The target is the thiamine biosynthesis protein ThiS from Desulfovibrionaceae.

Target sequence: MVIVHLEPDGKTIEIPNVRSVLAVLNRLKLRSTMALVARDGELLTADRKLSNGDTLLVRKVTSAG

Starting binder sequence: SDKEMAERARFILRLLPESERRGKLPTMAENVYKNFAMLPGGKEKFKRFLKKARKEASKKEKRVFRKLLKHLKEYIRKQGDKENLKEVEKQ

Backbone model:
């Protein structure tokens, strides 16, 4: 279970059965170029592994232009 | 666009105080570089990020941003990316 605080939406989403940032983004239907992801003040890359109980801040961004 | 880069810069600036408290600024620098400079068109994106982050930083954020720049220089020097190193040095 990974907890996601989604911006700018202001939603909190619980995502079961994910083990990487990329898996979270896929579940949210976001490409890695369309989001910034952080955990505990650390910006994460898409390849980063996640643990059960992790809380992420995910900021949706538009692609360039 | 300039607005999109400001959004990214503000998100990252917001993270800096916590990153400093946790001793993670070197890792943050690596990840900032990876998020901007290593992507297609990344040299221009990285330049725009640095400019926007400097403009958007609050007083508290500016202090930590300067520490981030130090770590960025160290990391980028190790990567051999002379062009982006010069860009960081301009800040």
């Amino acid at each position: 279970m990974v907890i996601v605080h989604l911006e700018p939406d202001g939603k909190t989403i619980e995502i079961p059965n994910v083990r990487s940032v990329l898996a979270v983004l896929n579940r949210l239907k976001l490409r890695s170029t369309m989001a910034l992801v952080a955990r505990d003040g650390e910006l994460l890359t898409a390849d980063r592994k996640l643990s059960n109980g992790d809380t992420l801040l995910v900021r949706k961004v538009t692609s360039a232009g | 666009s300039d607005k999109e880069m400001a959004e990214r810069a503000r998100f990252i600036l917001r993270l800096l105080p916590e990153s400093e408290r946790r001793g993670k600024l070197p890792t943050m620098a690596e990840n900032v570089y990876k998020n901007f400079a290593m992507l297609p068109g990344g040299k221009e994106k990285f330049k725009r990020f640095l400019k926007k982050a400097r403009k958007e930083a609050s007083k508290k954020e500016k202090r930590v941003f300067r520490k981030l720049l130090k770590h960025l220089k160290e990391y980028i020097r190790k990567q051999g990316d002379k062009e982006n190193l010069k860009e960081v040095e301009k800040q």

All structures and outcomes here are computed predictions that have not been tested by experiment.

Q: Does the binder mutation E4D reduce the hold on the target, with the starting design as the baseline?

A: No, the predicted hold is about the same. On the binder's first helix, Glu4 hydrogen-bonds to target Thr62 and the backbone of Ala64 and Gly65. The shorter Asp4 still bonds to Thr62 and Gly65, which may be enough. Glu4 stays.

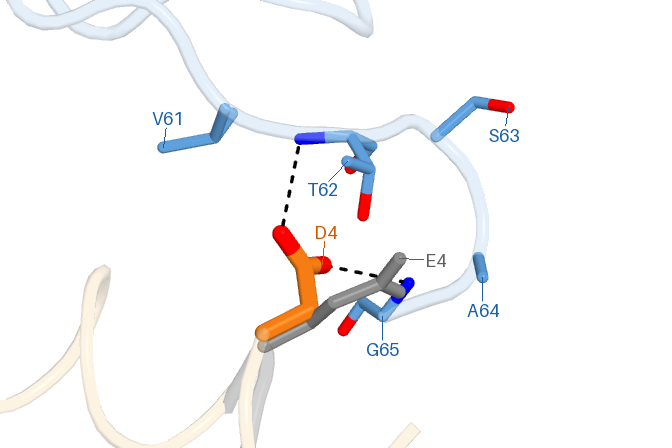
E4D beside target Val61 to Gly65, with the old side chain gray, the new one orange and target residues blue. Throughout, dashed lines are the polar contacts of just the one model drawn; the text counts only contacts that most of the models share.

Q: How is binding affected by E18R?

A: It isn't, really, in the prediction. Binder Glu18, on the first helix, rests against target Gly41. Arg18 keeps that contact and adds a salt bridge to target Asp40. The contacts don't explain why this brings no gain, and the mutation is set aside.

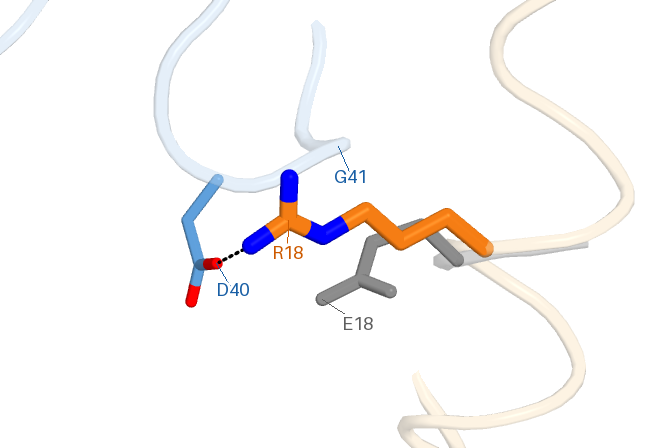
E18R beside target Asp40 and Gly41.

Q: Would the R8M design be preferred over the baseline for engaging the target?

A: No, neither is predicted to bind better. Binder Arg8, on the first helix, lies against target Leu36 and Val61 and hydrogen-bonds to the Thr62 backbone. Met8 loses the bond but keeps the nonpolar contacts, suggesting that these matter more in this baseline. Arg8 stays.

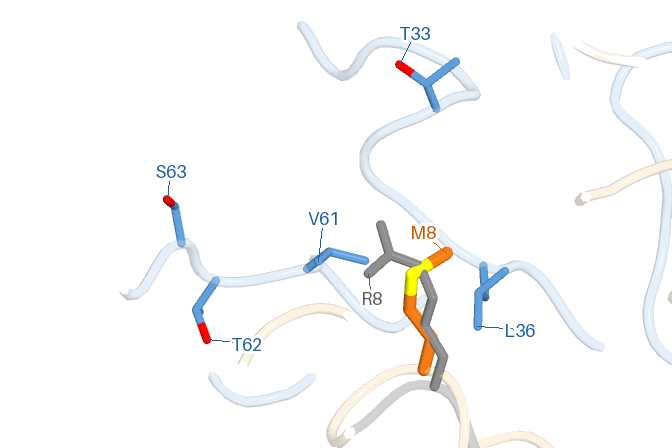
R8M with target Leu36, Val61 and Thr62.

Q: Does F11W loosen the binder's hold?

A: Yes, the predicted hold is reduced. Binder Phe11, on the first helix, sits among target Leu36, Ala38, Leu43, Leu57 and Arg59, a largely hydrophobic patch of strands. Trp11 gains Val37 and a hydrogen bond to target Glu7, but both it and binder Ile12 lose touch with Leu43. The larger ring probably fits less well.

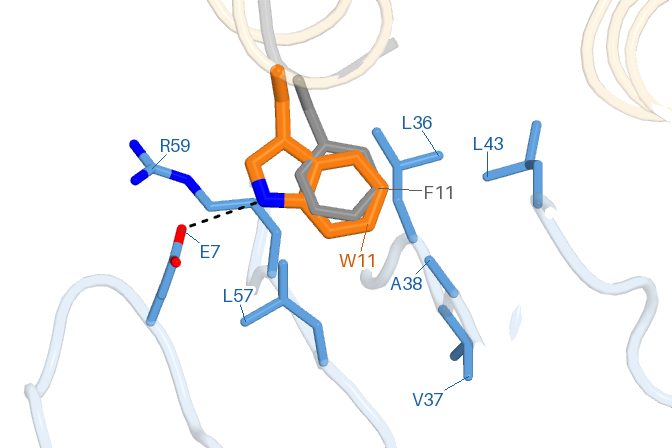
F11W among target Glu7, Leu36, Ala38, Leu43, Leu57 and Arg59.

Q: What does E4K do to binding?

A: Predicted binding hardly changes. Lys4 gives up the hydrogen bonds that Glu4 makes to the target's tail and lies against target Val61 and Ser63. Since both shortening and charge reversal are tolerated, those bonds probably contribute little. The baseline stands.

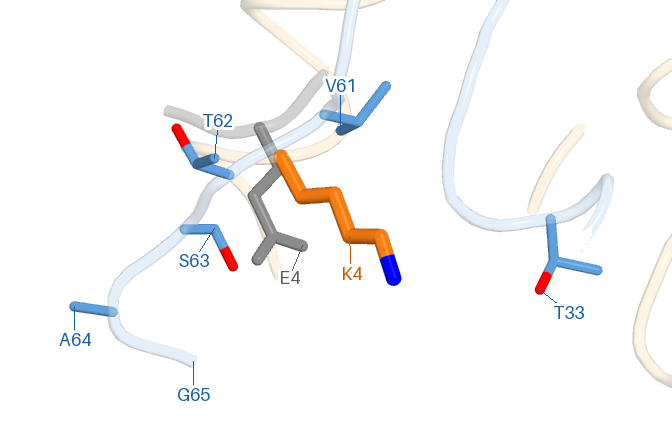
E4K near target Thr33 and Val61 to Gly65.

Q: Would L15M be preferred over the baseline?

A: No, the baseline is predicted to bind better. Binder Leu15, on the first helix, touches target Ala38, Gly41 and Leu43. Met15 loses Leu43, so branched leucine may fill this spot better than an unbranched chain.

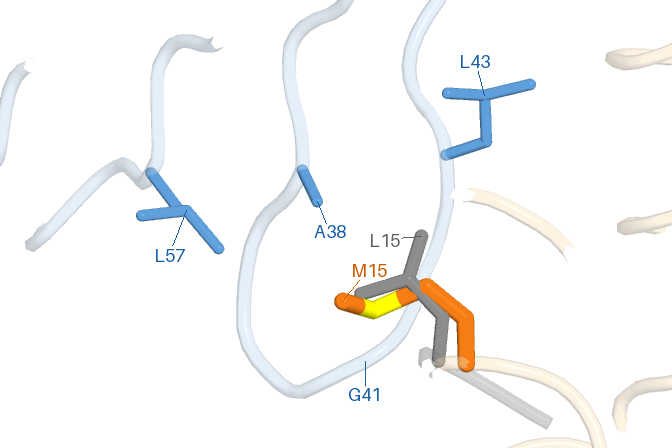
L15M with target Ala38, Gly41, Leu43 and Leu57.

Q: Does F11M reduce how well the binder holds on?

A: Yes, the modelled hold is weaker. This design cannot be placed reliably on the target, so its contacts are unknown. Flexible methionine may be a poor substitute for the flat ring of Phe11 on the hydrophobic patch.

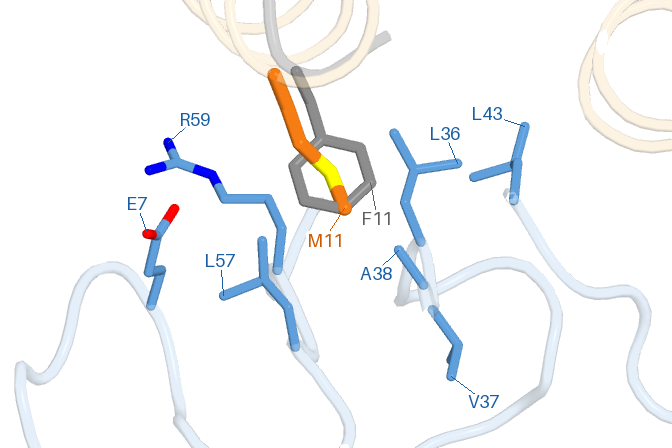
F11M with target Leu36, Ala38, Leu43, Leu57 and Arg59.

Q: How is binding affected by R14K?

A: Negatively, according to the prediction. Binder Arg14, on the first helix, forms a salt bridge with target Glu7, and so does Lys14. The contacts therefore don't explain the loss, though arginine's broader charged group may pair better with the carboxylate.

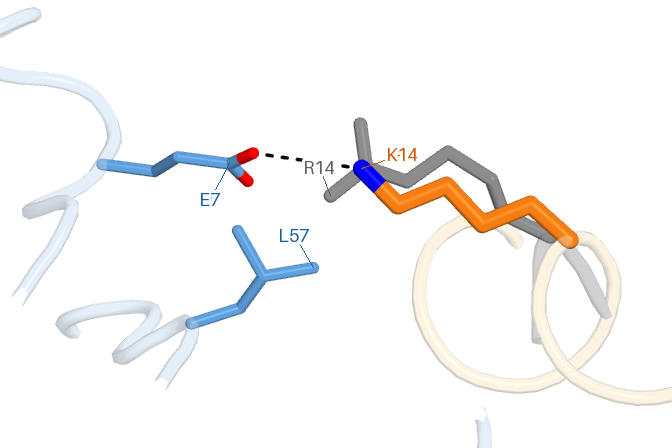
R14K beside target Glu7 and Leu57.

Q: Would the M28N design be preferred over the baseline?

A: Yes, it is predicted to bind far better, and it becomes the new baseline. Binder Met28, on the second helix, lies against target Glu42 and Leu43. Asn28 still touches Glu42 and hydrogen-bonds to the backbone of Gly41 and Leu43. Its short amide can both donate and accept hydrogen bonds, which probably suits this loop's exposed backbone better than a nonpolar chain does.

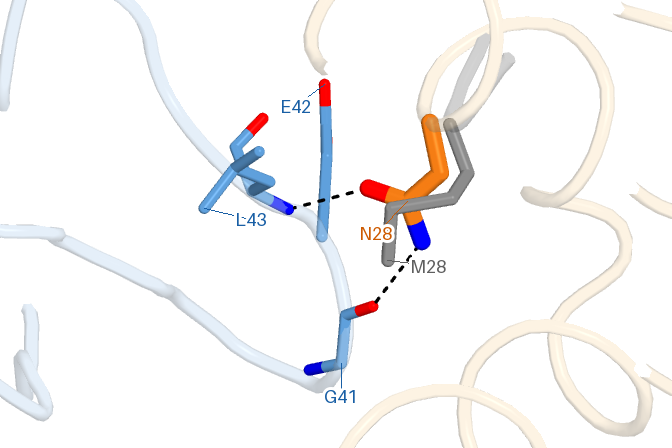
M28N beside target Gly41, Glu42 and Leu43.

Q: Does adding F11H reduce the hold?

A: Yes, the predicted hold falls sharply. No dependable bound structure emerges to compare with the contacts of Phe11. Histidine is aromatic but smaller and more polar, and probably suits the target's leucines poorly.

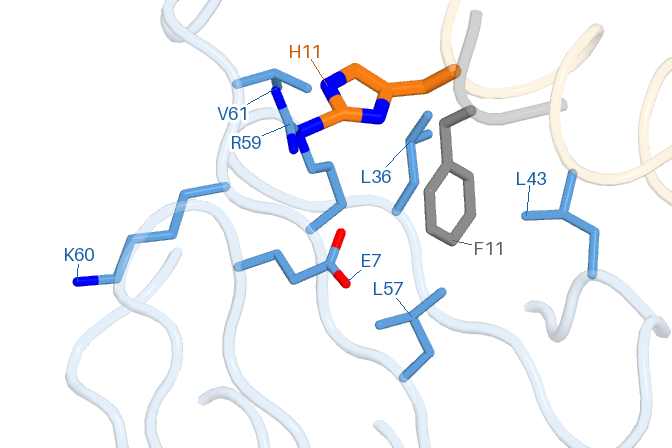
F11H with target Leu36, Leu43, Leu57 and Arg59.

Q: How does binding respond to K24R?

A: Very negatively, in the prediction. Binder Lys24, on the second helix, forms a salt bridge with target Glu42 in the baseline. Arginine keeps the charge, but this design's placement is uncertain, so the contacts offer no explanation. Its bulkier tip may be hard to accommodate.

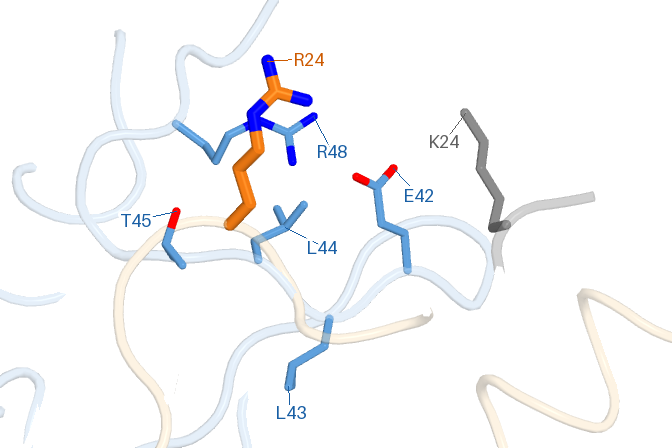
K24R laid onto the earlier design's pose, near target Glu42 to Thr45 and Arg48.

Q: Would F11D be preferred for engaging the target?

A: No, the baseline is predicted to bind far better. Asp11 replaces the ring with a short, charged side chain, and the complex cannot be modelled with confidence. Burying a carboxylate among the target's leucines would probably be costly, even with target Arg59 nearby.

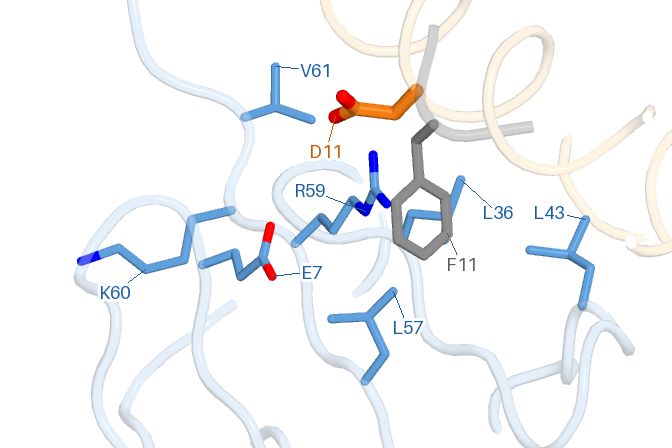
F11D with target Glu7, Leu36, Leu43, Leu57 and Arg59.

Q: Does N31K weaken the binder's hold?

A: Yes, the computed hold is reduced. Binder Asn31, on the second helix, hydrogen-bonds to the target's Leu43 backbone and touches Leu43 and Thr45. Lys31 keeps that bond and gains a salt bridge to target Glu42, but loses Thr45 and comes close to the positive Arg48. Repulsion, along with binder Phe11 losing target Leu43, may outweigh the new pairing.

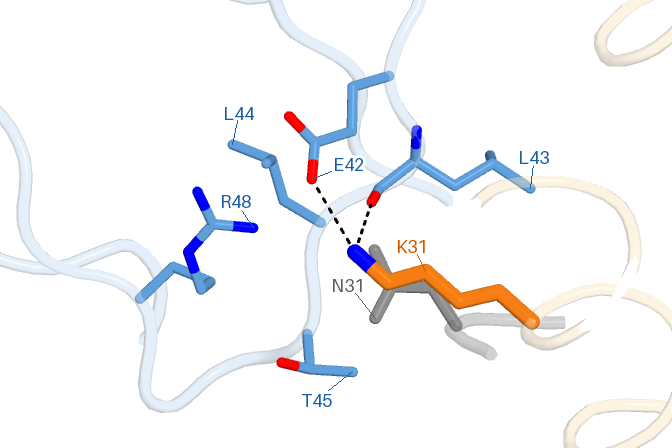
N31K beside target Glu42, Leu43, Thr45 and Arg48.

Q: How is binding affected by S19Y?

A: Predicted binding gets worse. Binder Ser19, on the first helix, only grazes target Gly41. Tyr19 covers Gly41, Glu42 and Leu43 and hydrogen-bonds to the backbone of Gly41 and Leu43, while binder Glu18 loses its contacts. The ring may crowd a loop that binder Asn28 already engages.

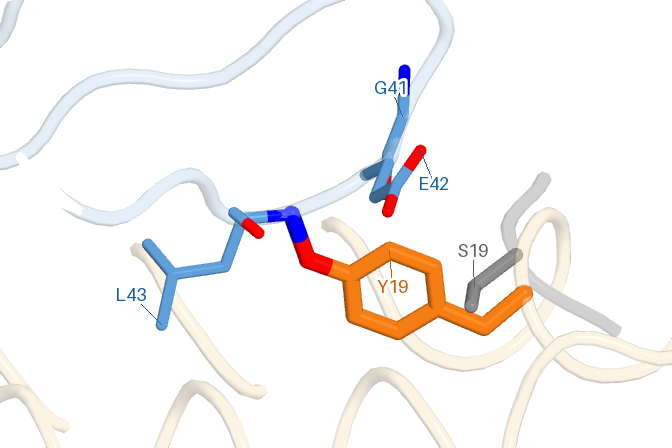
S19Y beside target Gly41, Glu42 and Leu43.

Q: Would the R8K design be preferred over the baseline?

A: No, the baseline is expected to bind better. In this baseline, binder Arg8 hydrogen-bonds to the target's Thr33 backbone. Lys8 keeps target Leu36 and Val61 but loses that bond, which may explain the drop. R8M is tolerated in the starting design, where the Thr33 bond is absent.

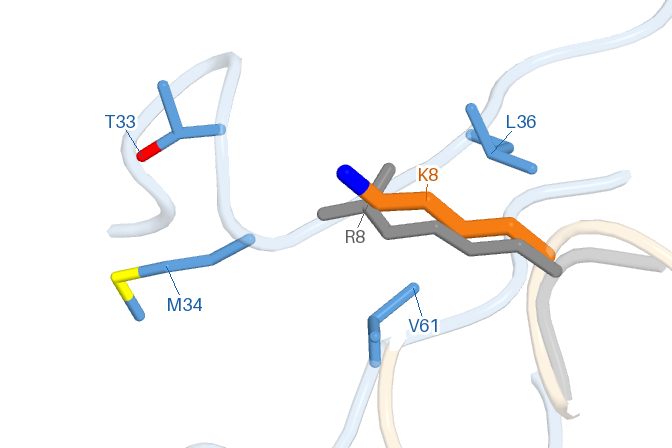
R8K with target Thr33, Met34, Leu36 and Val61.

Q: Does F11V reduce the hold on the target?

A: Yes, the predicted hold is weaker. Val11 reaches target Leu36 and Arg59 but loses Ala38, Leu43 and Leu57. Being hydrophobic seems insufficient when the side chain cannot span the patch.

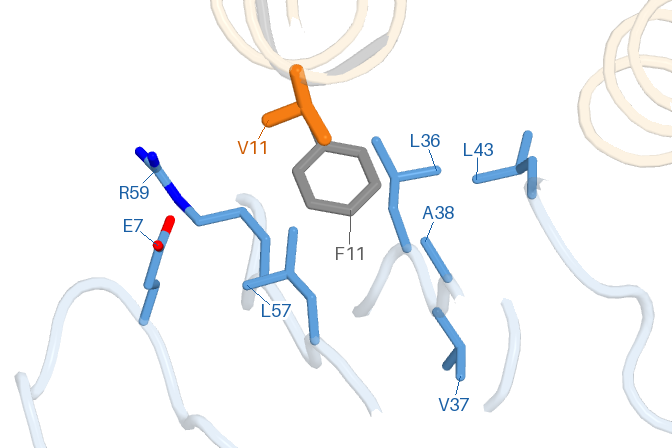
F11V among target Leu36, Ala38, Leu43, Leu57 and Arg59.

Q: What does R8W do to binding?

A: It makes predicted binding far worse. Trp8 keeps target Leu36 and Val61 and spreads over Thr33, Met34 and Ala35, but the hydrogen bond to Thr33 disappears and binder Phe11 loses target Leu43. The bulky ring may shift the helix from its preferred fit.

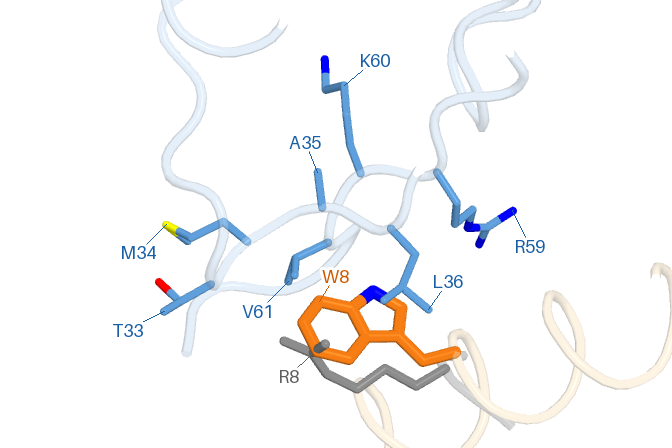
R8W with target Thr33 to Leu36 and Val61.

Q: Would R22K be preferred over the baseline?

A: Yes, it is predicted to bind better, and it is carried forward. Binder Arg22, on the first helix, touches target Asp40 and hydrogen-bonds to its backbone. Lys22 stays in contact but forms a salt bridge instead, and binder Phe11 gains target Val37. The shorter lysine may place its charge better against the carboxylate.

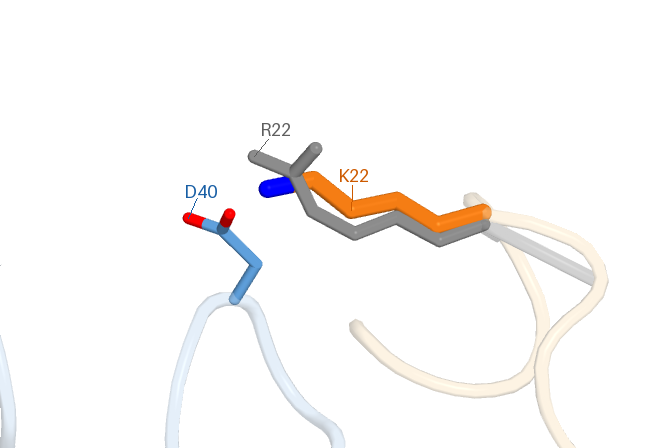
R22K beside target Asp40.

Q: Which design is best overall?

A: The one carrying M28N and R22K. It is predicted to bind far better than the starting design, and its interface is modelled with confidence.

Final binder sequence: SDKEMAERARFILRLLPESERKGKLPTNAENVYKNFAMLPGGKEKFKRFLKKARKEASKKEKRVFRKLLKHLKEYIRKQGDKENLKEVEKQ

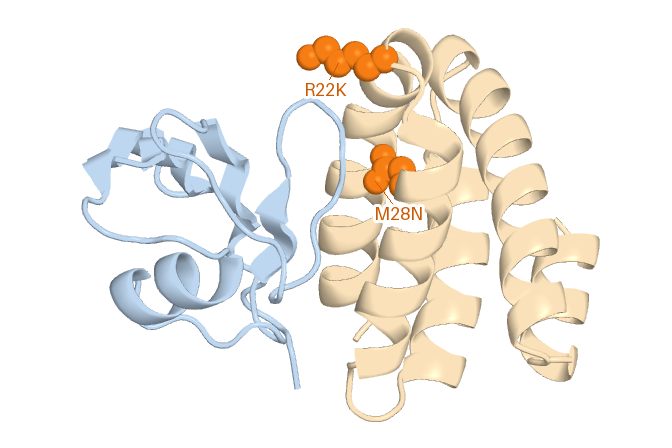
The final complex, with the target pale blue, the binder pale orange and the side chains changed by M28N and R22K as orange spheres.

Q: What does this target want from a binder?

A: The predictions favor a closely fitted hydrophobic center, with binder Phe11 on target Leu36, Ala38, Leu43 and Leu57, and binder Leu15 beside it on Ala38 and Leu43. Every replacement tried for Phe11 does worse, whether larger, smaller, more flexible or more polar. Along the target's Gly41 to Leu43 loop, they favor short amides that bond to backbone, as binder Asn28 and Asn31 do.

Around this center, the particular side chain appears to matter as well as its charge. The predictions favor binder Arg14 for target Glu7, Lys22 for target Asp40, Arg8 for target Thr33, Leu36 and Val61, and lysine at binder position 24. Binder positions 4 and 18 tolerate the mutations tried in the starting design. The predictions disfavor bulky rings at binder positions 8 and 19 and a lysine near target Arg48, even though each adds contacts.